# Mutational analysis of a minibinder against a Bacteroidales BON domain-containing protein

Target, a BON domain-containing protein from a Bacteroidales bacterium: MKTLKLFSMFVFVLFLGTSITSCKKVSDADLQAEIQEVLATNPDAENVNVTVSDKVVTLTGTVNDDAAKAAIDSIVASIKHVKSVVNELEVVPPAPDYSELDQIIEASLPEILVEYPKLTASVKDGVVTLSGEAKQAEIDSVMKKIQDLNPVDIINETTVK

Starting binder: DRRRRRYRRIFRRFIRLLRRALSGRFDEREIRRILREIDYVIRQVERRDRRRRKKARVVRYFLRMIQRNGPSRFQIRVLIRFLESLAAQ

Here is the predicted structure of the unmutated complex.
């Protein structure tokens, strides 16, 4: 009786040991953590979120271009245990470098304002602020010329006289 | 320094062409042809001339803007200023 219980318990432990070593199962949570670690070294993946269900990986968030979207898909698809990838990444190009736009606007404003000495303007990050006083028709004319520079926005702080 | 002098001569030629266009009957079709030539040269300058690269990039951006909503006389005057700055480098 005592030796049979010990033998049964010992066989059970051996059977569990062989099953564990021969059938190592990776959970969805383990796979998600592995994918997150792989993506952490990729600067294009800064805004990428990973979820895993039944070894199907869903990618959400944003990337800068189509090349980054495709590259991240390929990297994740190549990871062991990944069954498939659902790529819901949105391509959102980085904001334009405003330094070029601001230089063009800054160079243009003196030309636009030359006939309106009581109007002044400035620009920062593509946003033009128009201030001072003029007749409505003069303000409208200046606004049209500023709009031709494709600013991000125009803040009208003028007073009509 | 032969390349620097070559670009300077090219920019001065464009400045002369644009100033002639401003002083005459502002022919949009002729001006757009000149702008396409400037665009070709500016792309070369951006690739090959590290000193001029930043300002070449600004000119390229401005040419794109003019293509969409111009050309106008004031835009061409501003473009001339940038080309003069490129020629002085």
């Amino acid at each position: 009786m005592k030796t049979l219980k010990l033998f049964s318990m010992f066989v059970f432990v051996l059977f569990l040991g062989t099953s564990i070593t021969s059938c190592k199962k990776v959970s969805d949570a383990d796979l998600q953590a592995e994918i997150q670690e792989v993506l952490a070294t990729n600067p294009d993946a800064e805004n990428v979120n990973v979820t895993v269900s039944d070894k199907v990986v869903t990618l959400t968030g944003t990337v800068n271009d189509d090349a980054a979207k495709a590259a991240i898909d390929s990297i994740v698809a190549s990871i062991k245990h990944v069954k498939s990838v659902v790529n819901e990444l949105e391509v959102v190009p980085p904001a334009p470098d405003y330094s070029e736009l601001d230089q063009i606007i800054e160079a243009s404003l003196p030309e636009i304002l030359v006939e309106y000495p009581k109007l002044t303007a400035s620009v920062k990050d593509g946003v033009v602020t128009l201030s001072g006083e003029a007749k409505q028709a003069e303000i409208d004319s200046v606004m049209k010329k500023i709009q031709d520079l494709n600013p991000v926005d125009i803040i009208n702080e003028t007073t009509v006289k | 320094d032969r390349r620097r002098r070559r670009y300077r001569r090219i920019f001065r030629r464009f400045i002369r062409l644009l100033r002639r266009a401003l002083s005459g009957r502002f022919d949009e079709r002729e001006i757009r042809r000149i702008l396409r030539e400037i665009d070709y040269v500016i792309r070369q300058v951006e690739r090959r001339d590290r000193r001029r690269r930043k300002k070449a990039r600004v000119v390229r951006y401005f040419l794109r803007m003019i293509q969409r909503n111009g050309p106008s006389r004031f835009q061409i005057r501003v473009l001339i200023r940038f080309l003069e700055s490129l020629a002085a480098q």

The site is mostly helical. One target stretch supplies nonpolar L101, I104, A107 and I112 alongside polar E100, Q103, S108 and E111. A second supplies K145, D148 and L149, followed by N150 in a loop. The 89-residue binder meets this surface with helices 3 and 4. Residues numbered 99 or higher belong to the target, and all others to the binder.

All structures and effects described here come from computation, with no experimental test. Each mutant is compared with the parent sequence, the best design up to that point.

## Helix 4 and the A107–I112 surface

V78A shortens a helix 4 valine that packs against A107 and S108. The mutation is predicted to diminish binding. No reliable complex is obtained, possibly because alanine leaves unfilled space over these two small target residues.

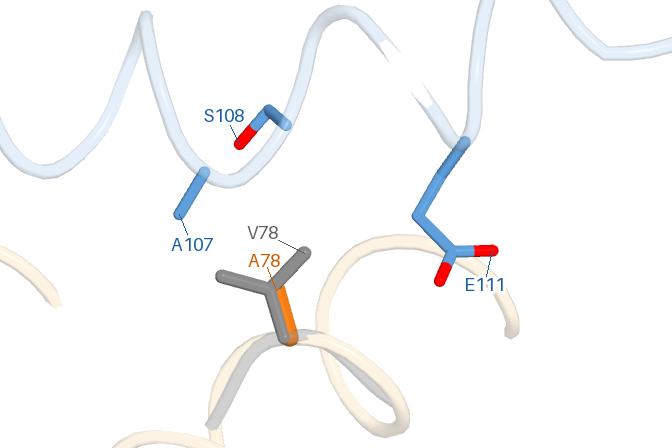
V78A near A107, S108 and E111, overlaid on the parent pose, with the old side chain gray, the new one orange and target residues blue. Each close-up shows one of several predicted models, with close polar atoms joined by dashes; the text counts only contacts that most of the models share.

The next mutant combines F62M, F74S and R77I. In the parent, F62 of helix 3 rests on I104, F74 covers I112 and L149, and R77 forms a salt bridge with E111. Predicted binding is diminished, and the binder's placement is uncertain. Losing both nonpolar surface and a charge pair could be responsible, but the mutations cannot be separated.

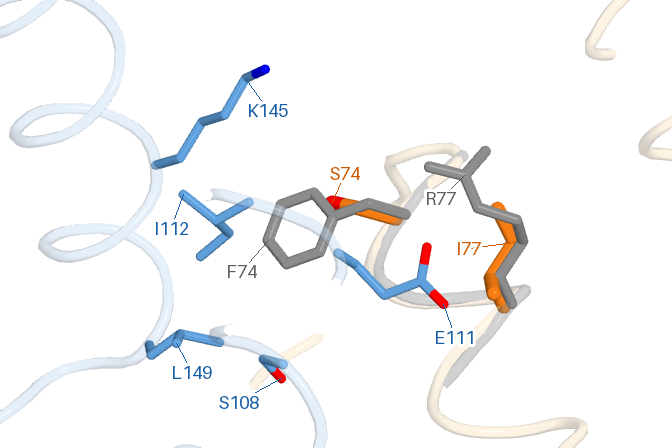
F74S and R77I overlaid on the parent pose, near S108, E111, I112, K145 and L149.

F74I replaces the ring on I112 and L149 with a branched aliphatic side chain. This is predicted to boost binding greatly, and the mutant becomes the parent sequence. I74 only grazes E111, I112 and K145, while N69 stops packing against D148 but retains its hydrogen bond to that residue's backbone. The thinner contacts do not explain the gain; a smaller side chain may let the helices settle more comfortably.

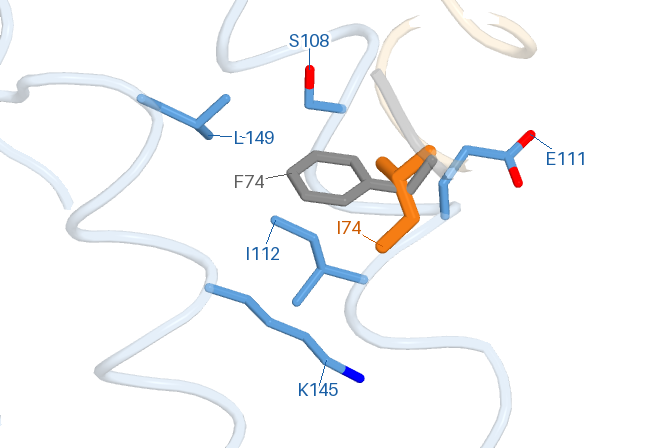
F74I with target residues S108, E111, I112, K145 and L149.

## Helix 3, from E100 to D148

V58Y puts a large aromatic residue where valine sits against E100, Q103 and I104. A sharp drop in binding is predicted. The mutant has no dependable docked position, which suggests that tyrosine is too bulky here.

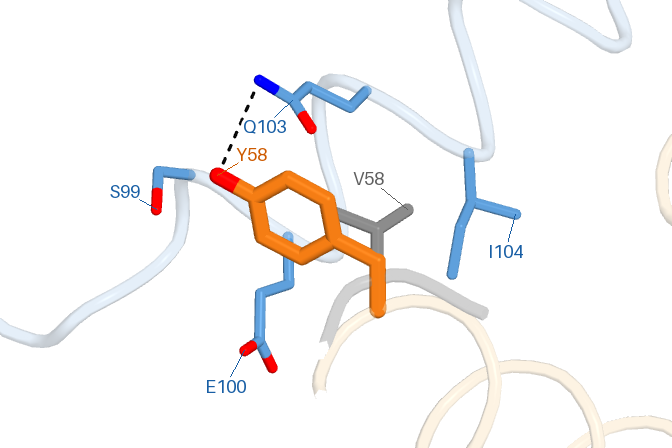
V58Y beside S99, E100, Q103 and I104.

R57V, V58I and N69R together alter a marginal contact with E100, the packing on E100, Q103 and I104, and the hydrogen bond to the D148 backbone, respectively. They are predicted to diminish binding strongly. The complex is too uncertain to yield contacts, and disturbance at either end of the helix could contribute.

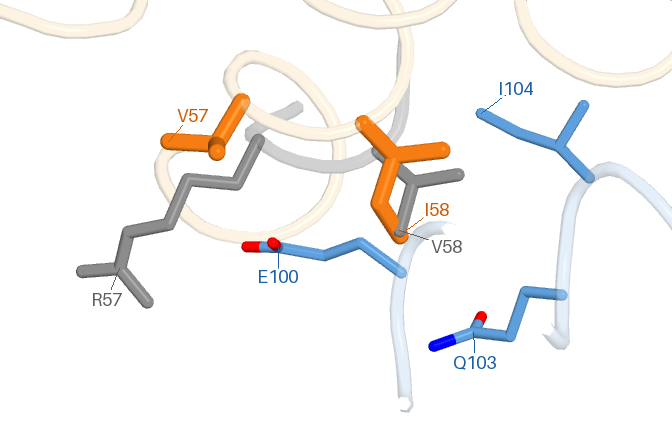
V58I and R57V near E100, Q103 and I104.

Another mutant carries F62Y, N69T and V78N, at positions that touch I104, the D148 backbone, and A107 and S108, respectively. Here the expected loss of binding is large, and no trustworthy arrangement emerges. Polar groups at two packing positions may be costly to bury, and threonine may not reach the backbone as asparagine does.

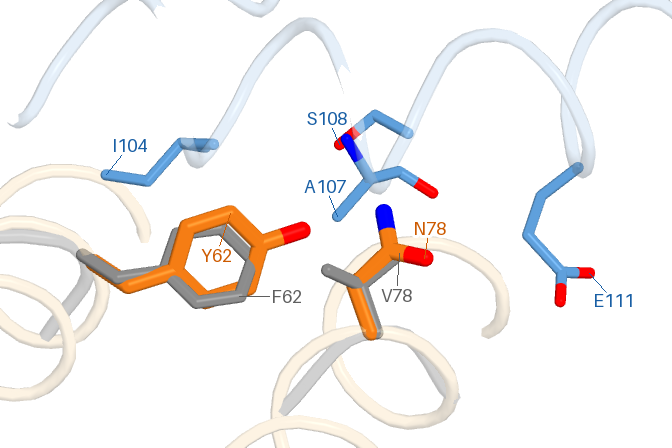
V78N and F62Y overlaid on the parent pose, with I104, A107, S108 and E111.

F62L, M65F and I74L exchange nonpolar side chains: F62 lies on I104, M65 bridges I104 and L149, and I74 lightly touches E111, I112 and K145. The combination is predicted to diminish binding. L62 stays on I104, L74 packs on E111 and I112, and F82 gains Q103. F65, however, leaves I104 for L149 and N150, and the N69 hydrogen bond disappears. The rigid ring may displace this end of helix 3, although its effect is not isolated.

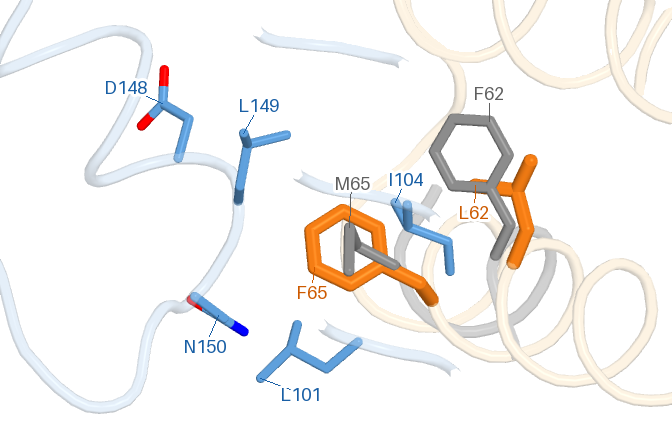
M65F and F62L among L101, I104, D148, L149 and N150.

R57A removes an arginine that only brushes E100. Binding is predicted to decline. A57 remains just as marginal, so the contacts offer little explanation, but longer-range attraction to this acidic surface may be lost.

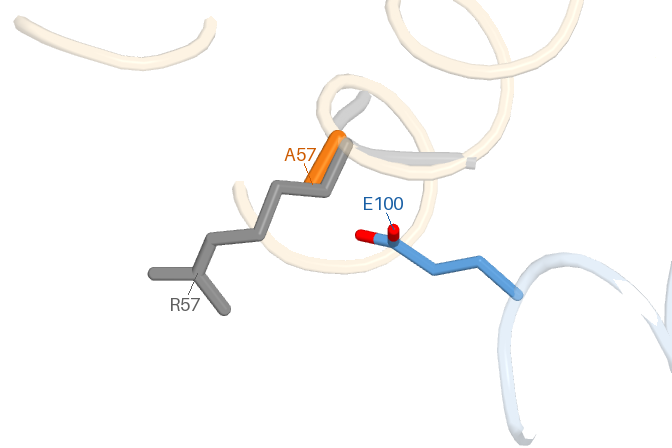
R57A and target residue E100.

## Contacts around I104, A107 and D148

F82W enlarges the helix 4 ring that packs on I104 and A107. It is predicted to diminish binding severely. The binder can no longer be placed with confidence, perhaps because the indole does not fit the space phenylalanine occupies.

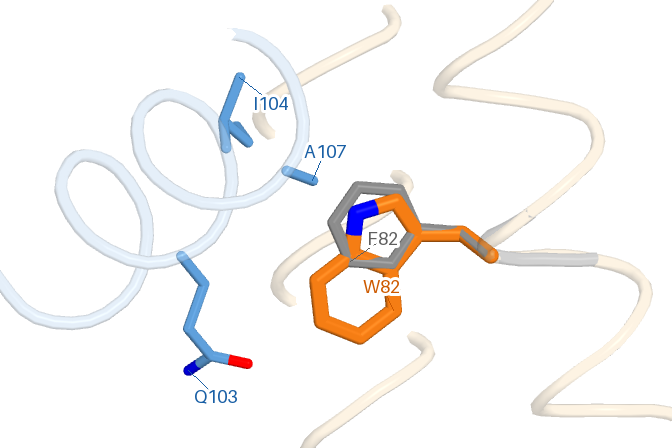
F82W overlaid on the parent pose, near Q103, I104 and A107.

N69R, now alone, replaces the asparagine bonded to the D148 backbone. Predicted binding falls steeply. R69 packs against D148 and forms a salt bridge with it, but the backbone bond is gone and V58 loses I104. The long side chain probably shifts helix 3, so an added charge pair need not compensate for disturbed packing. This mutation may also account for much of the loss in the earlier triple mutant containing it.

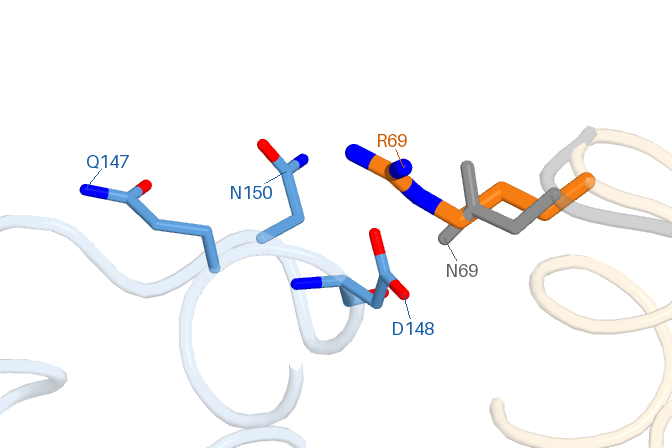
N69R beside Q147, D148 and N150.

F62L alone trims the side chain resting on I104. The mutation is predicted to boost binding and joins F74I in the parent sequence. L62 keeps the I104 contact, and R81 gains a hydrogen bond to the A107 backbone. Leucine may allow helix 4 to sit closer. The earlier decline with F62L therefore probably arose from M65F, I74L or their combination with it.

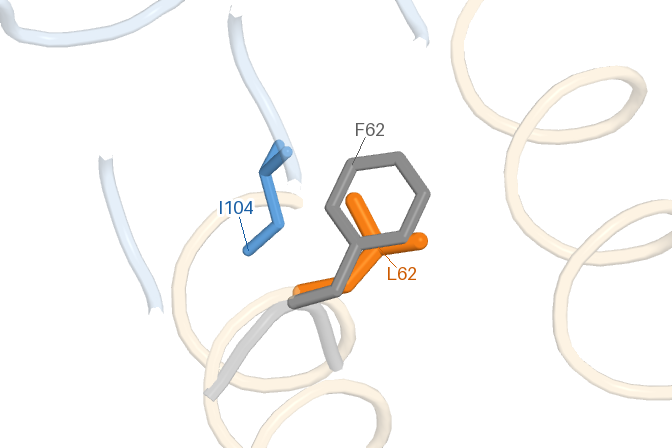
F62L against I104.

R68E, V78W and R81K are introduced together. R68 makes slight contact with N150, V78 packs on A107 and S108, and R81 bonds to both the A107 backbone and the E111 carboxylate. The prediction is for greatly diminished binding, with no well-defined complex. Tryptophan may crowd the target helix, lysine may not reproduce both arginine interactions, and glutamate brings negative charge toward an acidic site.

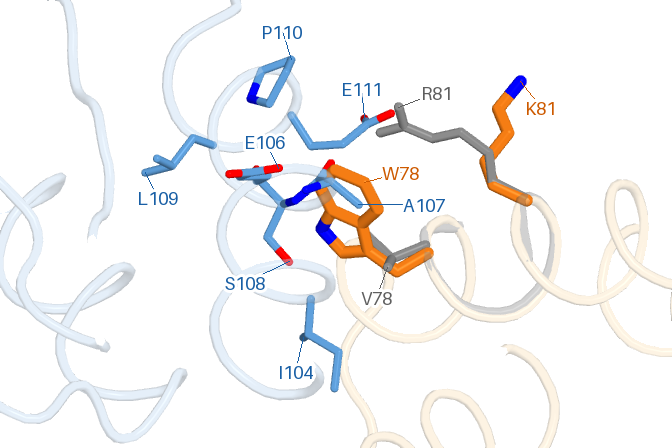
V78W and R81K overlaid on the parent pose, along I104 and E106 through E111.

## The E100–Q103 edge

V58I adds one carbon to the side chain on E100, Q103 and I104. It is predicted to diminish binding. I58 retains all three partners and R77 gains packing on E111, so the contacts give no clear cause. Together with V58Y, the result suggests little room for anything larger than valine.

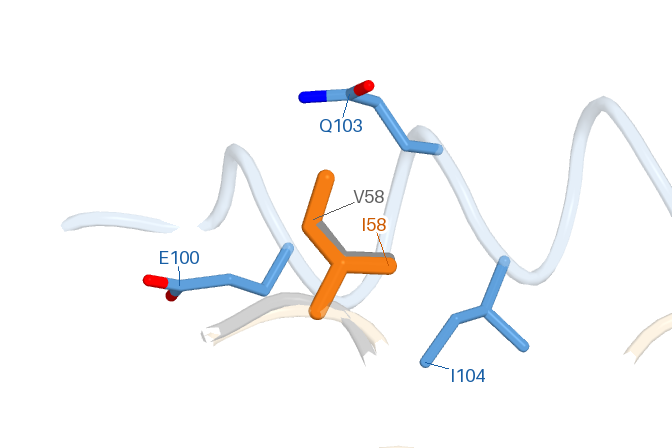
V58I with E100, Q103 and I104.

K55M changes a helix 3 lysine with no persistent target contact. Predicted binding is essentially unchanged, and the parent is retained. M55 just reaches Q103, apparently too peripherally to matter.

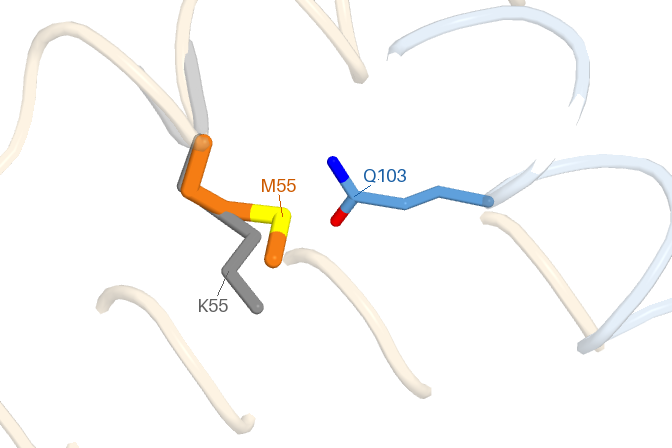
K55M near Q103.

The following mutant contains R57K, V58N and M65W. R57 skims E100, V58 packs on E100, Q103 and I104, and M65 spans I104 and L149. Binding is expected to be much diminished. No credible binding mode is found; a polar residue at 58 and a bulky ring at 65 could each disrupt packing around I104.

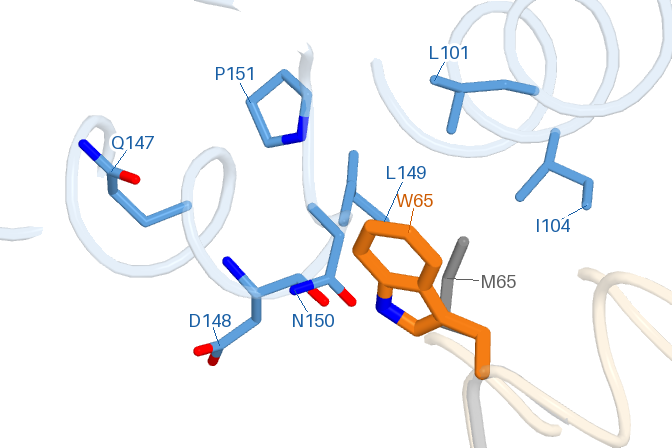
M65W overlaid on the parent pose, with L101, I104 and Q147 through P151.

Y61H, Q75N and I80V change a tyrosine lying on E100, L101 and I104, plus two helix 4 residues without lasting target contacts. This mutant is predicted to boost binding, and all three mutations enter the parent sequence. H61 keeps the tyrosine's partners and adds a hydrogen bond to E100, while I74 now packs on K145 and R77 on E111. N75 and V80 remain off the interface. Histidine plausibly suits this partly acidic, partly nonpolar patch, but the gain cannot be assigned to it alone.

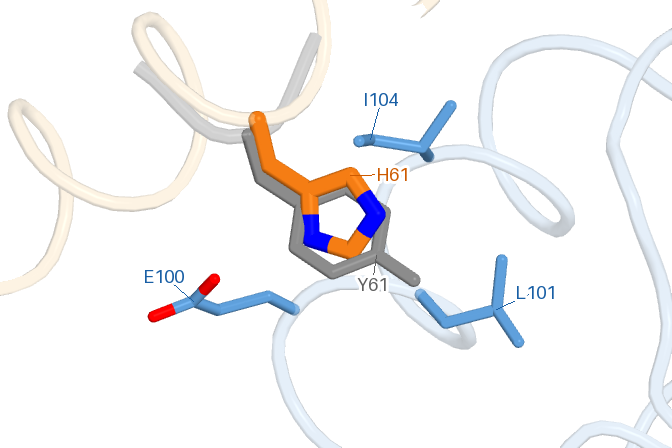
Y61H against E100, L101 and I104.

## Positions outside the contact surface

I42M and Q44E in helix 2 accompany L63A in helix 3; none of the original residues steadily touches the target. The set is predicted to diminish binding substantially. The new residues also stay clear of the target, yet I74 loses its packing on I112 and K145. Altered packing within the binder may have moved the interface helices.

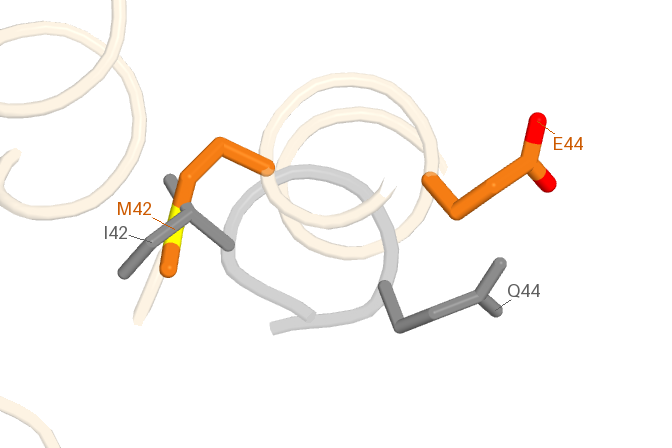
I42M and Q44E, with no target residue close enough to be drawn.

## The resulting interface

The best design overall is: DRRRRRYRRIFRRFIRLLRRALSGRFDEREIRRILREIDYVIRQVERRDRRRRKKARVVRHLLRMIQRNGPSRINIRVLVRFLESLAAQ

It carries Y61H, F62L, F74I, Q75N and I80V. Its modelled interface is confident, and it is predicted to bind far better than the starting design.

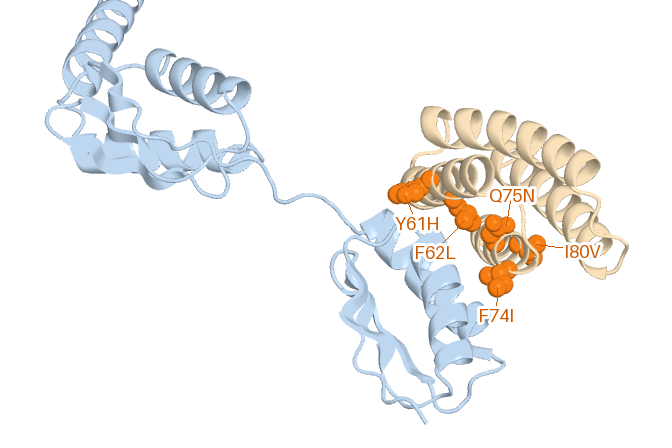
The final complex, with the target pale blue, the binder pale orange and side chains that differ from the start as orange spheres.

The predictions favor closely sized side chains around target I104, which is contacted by binder V58, H61, L62, M65 and F82. Valine is preferred at 58, leucine over phenylalanine at 62, and phenylalanine over tryptophan at 82. Histidine at 61 offers both packing and a bond to E100, and flexible methionine at 65 bridges to L149, although neither was varied alone. On helix 4, isoleucine suits position 74 against I112 and K145, and valine suits position 78 over A107 and S108.

At the polar margins, the favored arrangement has N69 bonded to the D148 backbone, R77 and R81 paired with E111, and arginine retained at 57 near E100. The models argue against added bulk at 58 or 82, alanine at 78, and exchanging the backbone bond at 69 for a salt bridge. They also favor caution with residues that may support the binder's fold, even when these never touch the target.